# Reading an antibody interface on a DUF2267 domain-containing protein, one mutation at a time

The target is a DUF2267 domain-containing protein from an unclassified Nitrospirota bacterium, and the binder is an antibody Fv. The chemical problem is a mixed surface: small nonpolar patches lie beside acidic and basic side chains, with a serine-rich stretch at one edge. A binder has to fill the greasy parts while placing each charge near its opposite. All structures and binding effects here come from computation; nobody has measured them.

Target sequence: MKYDDFAQFVKERTRFRSDEDANRAISSVIELLGQRISSSQAVDIAAALPPEVRPYLMQRVQTPEAEPFALEKFLSAVGERTGVDRAAAGEQARAVLSVVGEWLPREELRDTLAQLPNEMRGFFEWMKKAA

Starting antibody, heavy then light chain: VH: EVQLVESGGGLIQPGGSLRLSCVVSGFTVGRAIMSWIRQAPGKGLEWVSVIIPDDFTLYADSVKGRFTISRDSSQNTLYLQMNSLRAEDTAVYYCARKRGGFDAWGQGTLVTVSS VL: DIQMTQSPSPLSASVGDRVTITCQASQDIKNFLNWYQQKPGKAPKLLIHDANKLQAGVPSRFSGSGSGTDFTFTISSLQPEDIATYYCQQNYDVPTTFGGGTKVEIK

The two are predicted to dock like this:
């Protein structure tokens, strides 16, 4: 399972100005996801994802779980890390998380969603194609 | 159809080394989350180690630095290399697949560490 | 590490009895709690995942409930083949940890 394929699927869902910006969105969204899930679930998700993004999730195993926060704080953090406004942060998060959702086993996706704000469910199940 | 078979257990002196094998059929070991779990005689279950695709690994603190989990995808086999063995490592060692919970287990192989 | 405390241990009951085993986590583990059955000389068998979801092929007399820190495993009508040790396991944090086990025996 290759990172280039993962990244390509993300880029098909929304436009980035460069591969560097796409990679930054991927790493930022995945790291923030790791902060909001348990360490056992971070291991399970990392197993489904390309090796290049695993370190961003596996930081969770070495750090305390962050306090739960709402979707709005999640998106603000994405925008802060990627240098974009809230609407663009939402598009980036949706693009990355929907690819994660496609690559996770069904039970792992369910366990992940159980730990996140309900309004984030649509992000993982979004099937939007880049136009 | 899913089958896991451990081997390589036995009697060994403290400080010794042993390598356990787990031959898998019915699924591809290289694409699975695989663990070793042990059970000391008359005691409960203790997680030992996990390996995930592309060989990322984690270990229980009690074995970190002494045990190494690995696999050979061409032979569909999981391994546990155990070094610097101690009396408290005496247990039946199970290999198991994790899909949420541990949903497939081998029959176990006994490791006895004794003078 | 998350400590898992099971009770009772051991437990004796008659065929047909309702058997209840409890498991307590040292911190909130949401619903990430599994139950295993282990018969003598055999590997554990996963019965219930995520607190209350039965594995395929598991008889309906087995059930689980609870969330947070307090969990219950129930056998509605004990059968002779249910003689085993039962373990809970938290699947919330690494390292995953198991309860001490509850040995169920027939009177």
């Amino acid at each position: 399972m290759k990172y280039d394929d993962f990244a390509q699927f993300v880029k098909e869902r929304t436009r980035f100005r460069s591969d560097e910006d796409a990679n930054r969105a991927i790493s930022s969204v995945i790291e923030l996801l790791g902060q909001r899930i348990s360490s056992s679930q971070a291991v399970d998700i990392a197993a489904a994802l390309p090796p290049e993004v695993r370190p961003y999730l596996m930081q969770r195993v070495q750090t305390p779980e962050a306090e739960p926060f709402a979707l709005e704080k999640f998106l603000s953090a994405v925008g802060e890390r990627t240098g974009v406004d809230r609407a663009a942060a939402g598009e980036q998060a949706r693009a990355v998380l929907s690819v994660v959702g496609e690559w996770l086993p069904r039970e792992e996706l369910r366990d992940t969603l159980a730990q996140l704000p309900n309004e984030m469910r649509g992000f993982f199940e979004w099937m939007k194609k880049a136009a | 159809e899913v089958q896991l078979v451990e081997s390589g257990g036995g009697l060994i002196q403290p400080g010794g080394s042993l390598r356990l094998s787990c031959v898998v059929s019915g699924f591809t070991v290289g694409r699975a989350i695989m663990s070793w779990i042990r059970q000391a005689p008359g005691k409960g279950l203790e997680w030992v180690s996990v390996i995930i695709p592309d060989d990322f690994t984690l270990y229980a603190d009690s074995v970190k630095g002494r045990f190494t989990i690995s696999r050979d995808s061409s032979q569909n086999t999981l391994y546990l290399q155990m070094n610097s063995l101690r009396a408290e490592d005496t247990a039946v060692y199970y290999c198991a697949r994790k899909r949420g919970g541990f949903d497939a287990w081998g029959q176990g192989t006994l490791v006895t560490v004794s003078s | 590490d998350i400590q898992m405390t099971q009770s009772p241990s051991p437990l004796s009951a008659s065929v047909g009895d309702r058997v209840t085993i409890t498991c307590q986590a040292s911190q909130d583990i949401k619903n990430f709690l599994n139950w295993y059955q282990q018969k003598p000389g055999k590997a554990p068998k996963l019965l219930i995942h995520d607190a209350n979801k039965l594995q395929a092929g598991v008889p309906s007399r087995f059930s689980g409930s609870g969330s947070g820190t307090d969990f219950t495993f129930t056998i509605s009508s004990l059968q002779p083949e249910d003689i085993a040790t039962y373990y809970c396991q938290q699947n919330y944090d690494v390292p995953t940890t198991f309860g001490g086990g509850t040995k169920v025996e027939i009177k």

H: and L: mark the binder's heavy and light chains, numbered straight along each sequence; residues without a prefix belong to the target. In the starting model, the heavy chain covers Ala46, Ala47, Met58 and Val61, with H:Lys98 facing Asp44. The light chain lines up along Ser38, Ser39 and Ser40 and also approaches Asp111. This design is the first reference.

## 1. H:I52V + L:F32Y + L:D50Y + L:Y92N

H:Ile52 packs on Ala46 and Ala47. L:Phe32 lies against Gln41, Asp111 and Gln115, while L:Asp50 sits uncomfortably near Asp111, a like charge. L:Tyr92 packs on Ser38 and makes backbone hydrogen bonds to Ser38 and Ser40.

So here's the deal with this mutant: it is predicted to bind the target much worse. The model finds no dependable placement, so no new contacts can be read. Asn92 is much smaller than tyrosine and may fill its place poorly, but the mutations can't be separated. The reference stands.

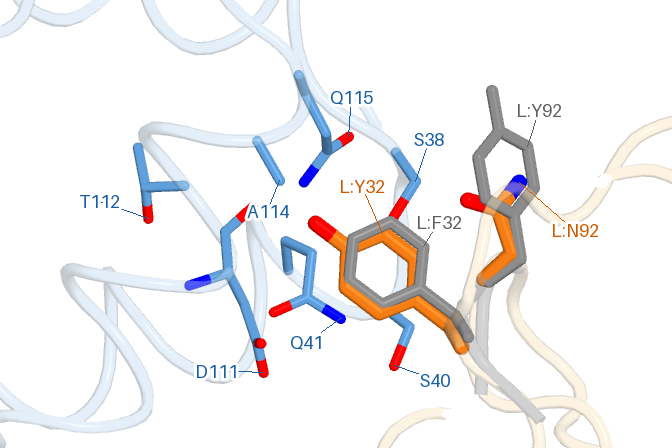
L:F32Y and L:Y92N laid onto the earlier design's pose, near target residues Ser38, Ser40, Gln41, Asp111 and Gln115; old side chains are gray, new ones orange and target residues blue. The close-ups each come from a single predicted structure, whose polar contacts are dashed; the description keeps to bonds found in a majority of the models.

## 2. H:I33Q + H:K98Q

H:Ile33 packs on Asp44 and Ala47. H:Lys98 forms a salt bridge with Asp44.

Carrying these mutations, the binder is now predicted to bind the target far less readily. Its position on the target is too uncertain to assign contacts. Glutamine is polar where isoleucine was greasy, and neutral where lysine was positive; either change could plausibly hurt. The reference is unchanged.

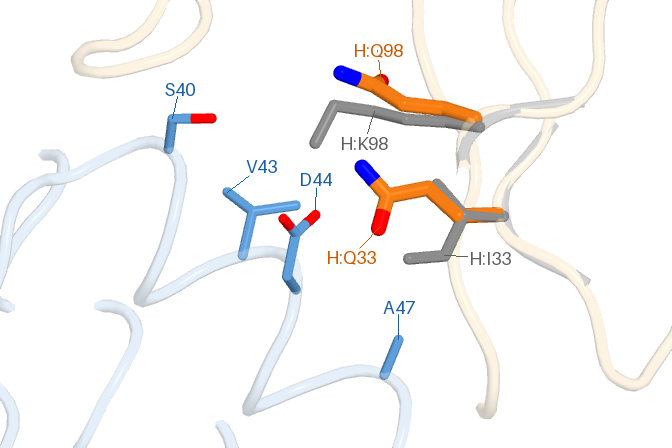
H:I33Q and H:K98Q laid onto the earlier design's pose, near target residues Ser40, Val43, Asp44 and Ala47.

## 3. H:L58P

H:Leu58 packs on Val61, in the nonpolar part of the site.

Against the target, the H:L58P form is predicted to perform much worse than the reference. With a single mutation, the loss belongs to this position, although the model offers no reliable pose to explain it. Proline's ring restricts the backbone and is a smaller greasy group than leucine's side chain, which may be the trouble. Leu58 stays.

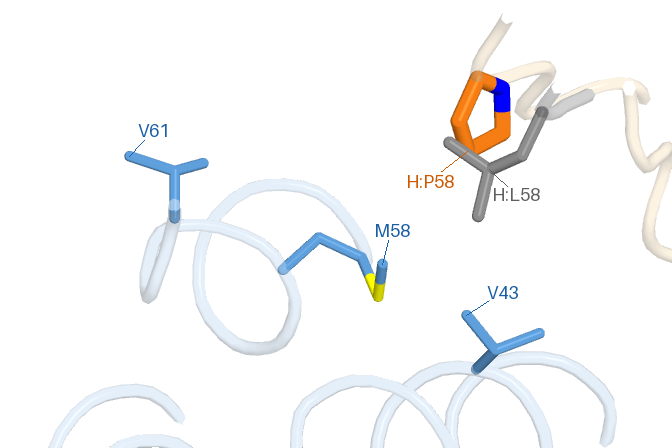
H:L58P with target residues Val43, Met58 and Val61.

## 4. H:I33L + H:F56I + L:F32Y + L:Y92I

H:Ile33 touches Asp44 and Ala47, and H:Phe56 packs on Met58. L:Phe32 rests on Gln41, Asp111 and Gln115; L:Tyr92 packs on Ser38 and has backbone hydrogen bonds to Ser38 and Ser40.

The predicted binding outcome, with the reference as the point of comparison, is a loss. Leu33 keeps Asp44 but misses Ala47. Ile56 reaches Arg54 as well as Met58, Tyr32 gains hydrogen bonds to Gln115 and the backbone of Asp111, and Ile92 keeps its predecessor's contacts. L:Asn91 loses its backbone hydrogen bond to Gln41. The lost contacts may outweigh the new ones, but no single mutation can be blamed. None is carried forward.

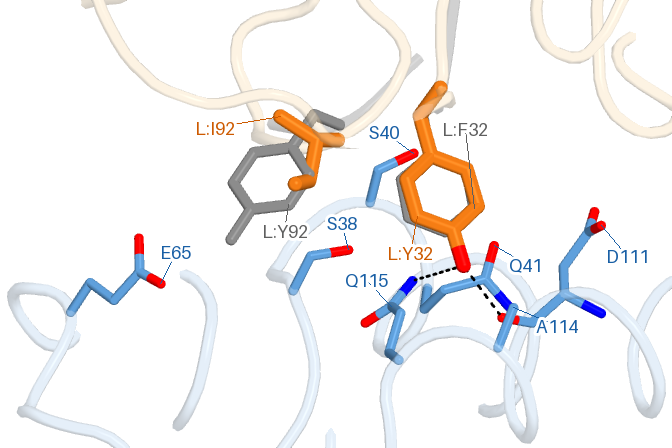
L:Y92I and L:F32Y with target residues Ser38, Ser40, Gln41, Asp111 and Gln115.

## 5. L:D50R

L:Asp50 lies close to Asp111, so two negative charges face each other.

For this mutant, the predicted affinity is at parity with the reference. Arg50 packs on Asp111 and forms a salt bridge with it, and L:Lys53 no longer crowds the like-charged Arg110. That looks like an improvement, yet none is predicted; perhaps the cost of stripping water from the charges cancels the benefit. The reference keeps Asp50.

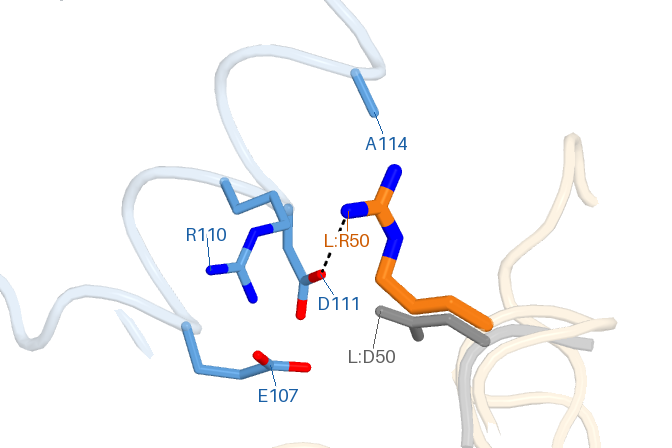
L:D50R with target residues Glu107, Arg110, Asp111 and Ala114.

## 6. H:I33F + H:G100Y + L:N91T + L:Y92H

H:Ile33 packs on Asp44 and Ala47, while H:Gly100 only grazes Glu108. L:Asn91 hydrogen-bonds to Ser40 through both side chain and backbone, and to Gln41 through its backbone. L:Tyr92 covers Ser38, with backbone hydrogen bonds to Ser38 and Ser40.

Relative to the reference, this mutant's affinity is predicted to be greatly decreased. The complex has no trustworthy arrangement, so the contacts don't show which mutation matters. Larger aromatic groups at heavy positions 33 and 100 may crowd the interface. The reference carries on unchanged.

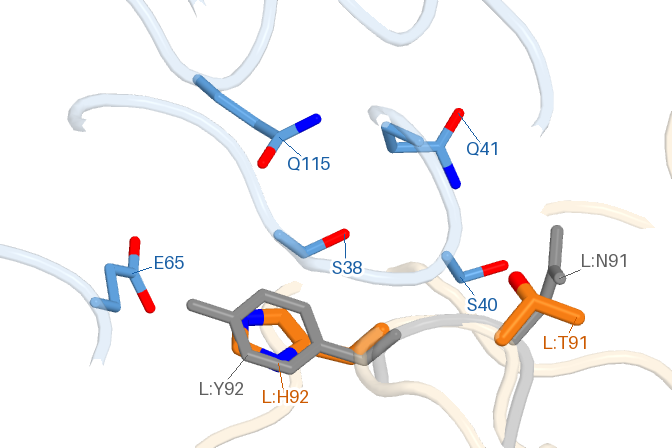
L:Y92H and L:N91T laid onto the earlier design's pose, near target residues Ser38, Ser40, Gln41 and Gln115.

## 7. H:D54S + H:F56V

H:Asp54 packs on Pro51 and forms a salt bridge with Arg54. H:Phe56 packs on Met58.

So what happens with this pair? The mutant is predicted to bind the target worse. Ser54 still touches Pro51 but has only a hydrogen bond to Arg54; Val56 still packs on Met58. Losing a charge opposite arginine and shrinking a greasy side chain could both contribute. Neither mutation is kept.

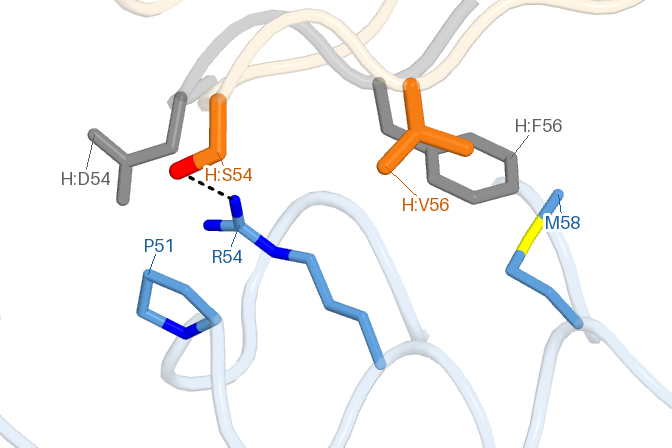
H:D54S and H:F56V with target residues Pro51, Arg54 and Met58.

## 8. H:G100R + L:F32K + L:N91D + L:D93E

H:Gly100 barely meets Glu108, and L:Phe32 packs on Gln41, Asp111 and Gln115. L:Asn91 hydrogen-bonds to Ser40 and, through its backbone, Gln41. L:Asp93 hydrogen-bonds to Ser39's side chain and backbone and pairs with Arg60.

With these mutations, the binder is predicted to bind the target more readily. Arg100 forms salt bridges with Glu107, Glu108 and Asp111, despite nearby Arg110, and Lys32 pairs with Asp111. Asp91 keeps its Ser40 bonds but sits near Asp44, a like charge. Glu93 keeps its Ser39 bonds and packs on Ser38 and Pro64, without the Arg60 pairing. Positive charge beside this acidic patch is a likely contributor, though the group can't be untangled. All four mutations enter the reference.

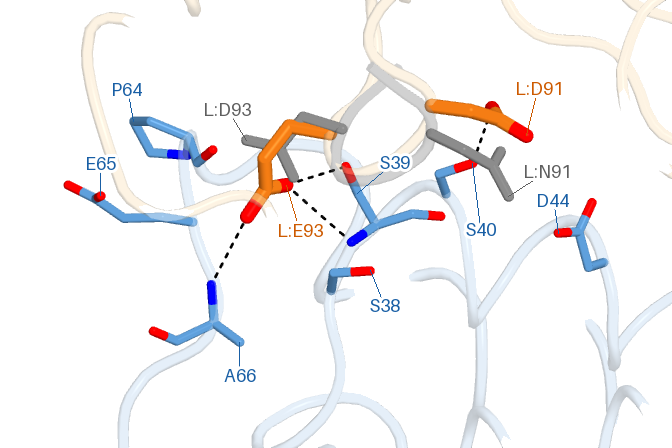
L:D93E and L:N91D with target residues Ser38, Ser39, Ser40, Asp44 and Pro64.

## 9. H:D54S + H:F56Y + L:Y92A + L:E93S

H:Asp54 touches Pro51 and pairs with Arg54; H:Phe56 packs on Met58. L:Tyr92 covers Ser38 and makes backbone hydrogen bonds to Ser38 and Ser40. L:Glu93 packs on Ser38 and Pro64 and hydrogen-bonds to Ser39.

Against the target, this form is predicted to perform much worse than the reference. No believable pose emerges. Both light-chain replacements are much smaller, which may leave the serine edge poorly covered, but the heavy-chain mutations cloud the picture. The reference from mutant 8 remains.

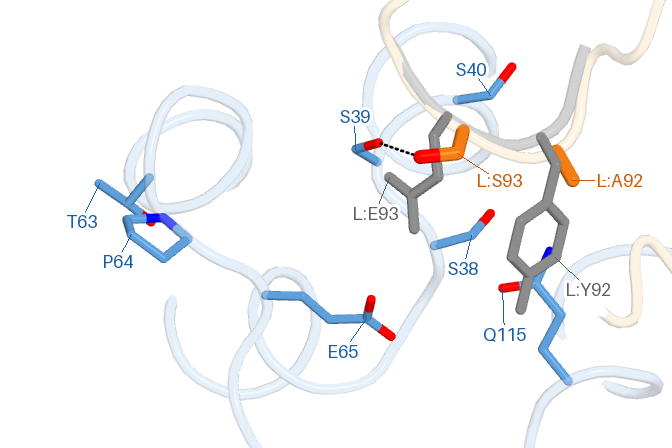
L:E93S and L:Y92A with target residues Ser38, Ser39, Ser40 and Pro64.

## 10. H:K98Y

H:Lys98 holds its salt bridge with Asp44.

The predicted binding outcome, measured against the reference, is a large loss. Tyr98 scarcely contacts Asp44, and the whole pose shifts. Tyrosine has no positive charge to pair with the aspartate, a likely reason for the damage. Since this mutation stands alone, the result supports keeping Lys98.

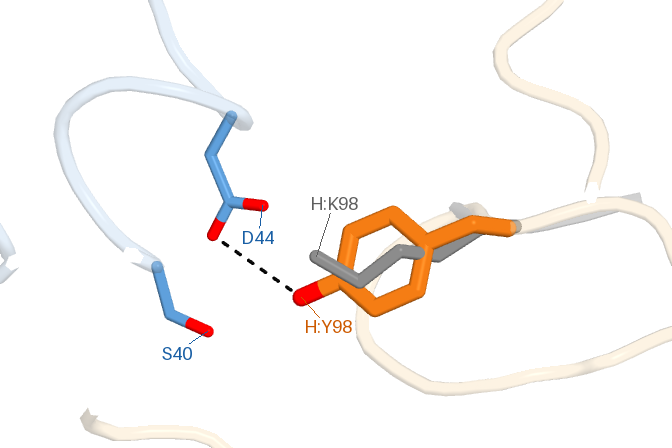
H:K98Y with target residues Ser40 and Asp44.

## 11. H:I52N + H:P53S + L:D91L + L:E93Y

H:Ile52 packs on Ala46; H:Pro53 packs on Ala47 and makes a backbone hydrogen bond to Arg54. L:Asp91 hydrogen-bonds to Ser40 while sitting near Asp44. L:Glu93 hydrogen-bonds to Ser39 and packs on Ser38 and Pro64.

For this mutant, the predicted affinity shows a large loss. The modelled complex is too unsettled to reveal new contacts. Asparagine and serine put polarity against the alanine patch, which may weaken it, but no mutation is isolated. The reference does not change.

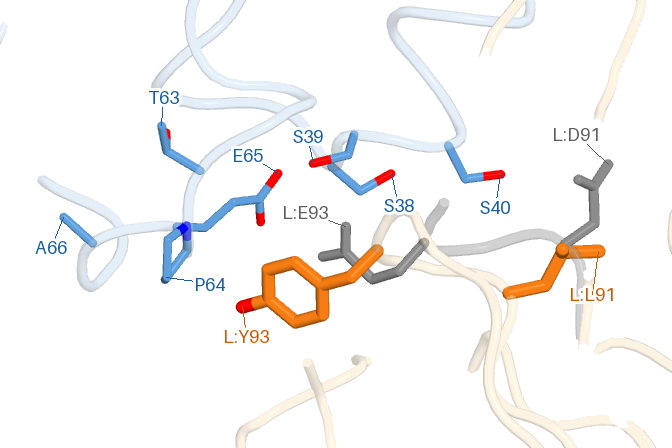
L:E93Y and L:D91L with target residues Ser38, Ser39, Ser40 and Pro64.

## 12. H:G101H

H:Gly101 has no lasting contact with the target.

Affinity is predicted to increase relative to the reference. His101 makes no lasting contact either. Elsewhere, H:Ile33 regains packing on Asp44, while H:Arg100 loses its salt bridge with Glu108. These mixed changes don't explain the gain. H:G101H joins the reference.

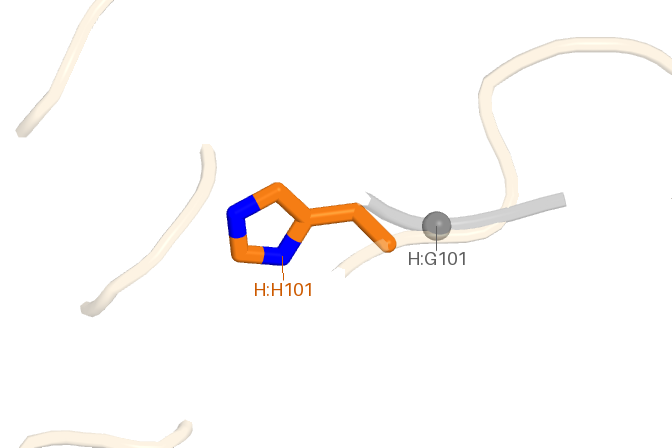
H:G101H, with no target residue close enough to be drawn.

## 13. H:A32S + H:F56L

H:Ala32 has no steady target contact. H:Phe56 packs on Met58.

So how does this mutant do? It is predicted to bind the target better. Ser32 remains out of contact, but Leu56 packs on Arg54, Pro55 and Met58, and H:Ile52 now reaches Met58 too. Leucine's flexible, greasy side chain may suit this patch, although H:A32S cannot be ruled out as a contributor. Both mutations enter the reference.

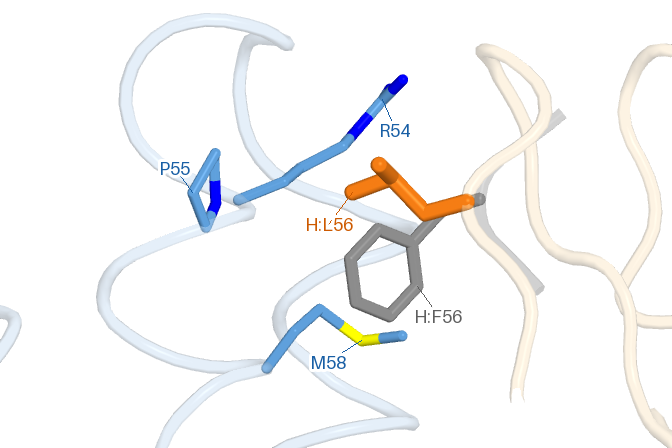
H:F56L with target residues Arg54, Pro55 and Met58.

## 14. H:P53I + L:D91S

H:Pro53 packs on Ala47 and makes a backbone hydrogen bond to Arg54. L:Asp91 hydrogen-bonds to Ser40 through side chain and backbone, despite nearby Asp44.

With this pair, the binder is predicted to bind the target less readily. Ile53 hardly meets Arg54, and Ser91 keeps only the backbone bond to Ser40. H:Ile52 trades Ala46 for Val43, H:Asp54 loses Pro51, and H:Arg100 regains Glu108. The lost contacts may outweigh that gain; the two mutations remain entangled. The reference stays as mutant 13 left it.

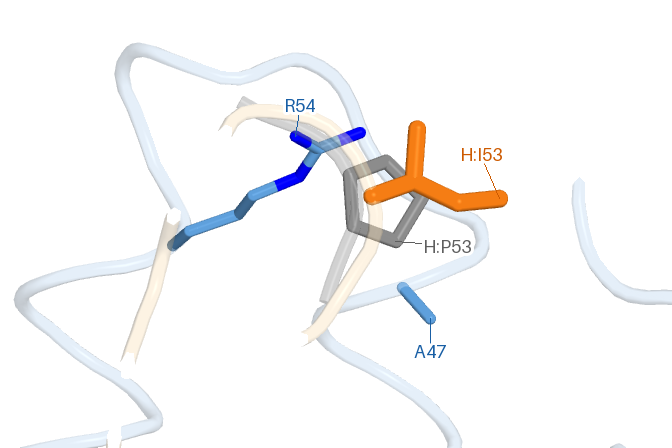
H:P53I with target residues Ala47 and Arg54.

## The best design

Mutant 13 is the overall best, predicted to bind far better than the starting antibody. It combines H:A32S, H:F56L, H:G100R, H:G101H, L:F32K, L:N91D and L:D93E.

Final antibody, heavy then light chain: VH: EVQLVESGGGLIQPGGSLRLSCVVSGFTVGRSIMSWIRQAPGKGLEWVSVIIPDDLTLYADSVKGRFTISRDSSQNTLYLQMNSLRAEDTAVYYCARKRRHFDAWGQGTLVTVSS VL: DIQMTQSPSPLSASVGDRVTITCQASQDIKNKLNWYQQKPGKAPKLLIHDANKLQAGVPSRFSGSGSGTDFTFTISSLQPEDIATYYCQQDYEVPTTFGGGTKVEIK

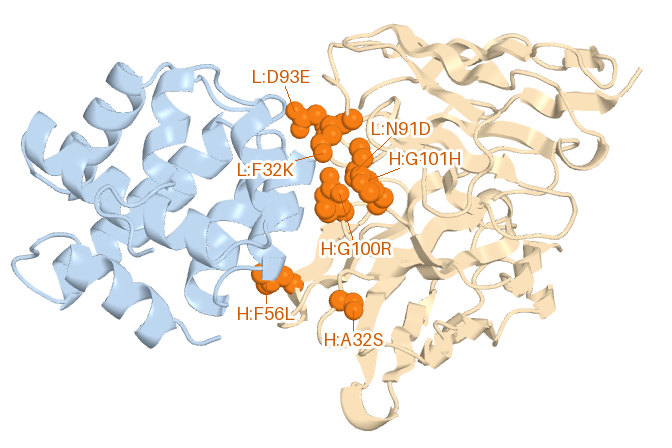
The whole final complex, with the target pale blue, the binder pale orange and the side chains that differ from the start shown as orange spheres.

## What this target wants from a binder

The clearest lessons come from single mutations. The predictions favor a positive H:Lys98 opposite Asp44 and a leucine at H:58 against Met58 and Val61. Avoid tyrosine at the first and proline at the second.

Around Ala46, Ala47 and Met58, they favor compact, greasy side chains: isoleucine at H:33 and H:52, proline at H:53 and leucine at H:56. Every replacement tried at the first three accompanied a loss, but always in company. At H:56, isoleucine, valine and tyrosine also appeared only in losing groups.

Near Glu107 and Asp111, positive charge at H:100 and L:32 looks promising, though both arrived together. Charge matching is no guarantee: L:D50R gained a salt bridge without a predicted benefit.

Along Ser38 to Ser40, the predictions favor keeping L:Tyr92, with aspartate at L:91 and glutamate at L:93 as hydrogen-bonding partners. Smaller residues at L:92 appeared only in losing groups, so caution is sensible there, not certainty. Finally, H:G101H is a reminder that a helpful mutation need not touch the target, or come with an explanation.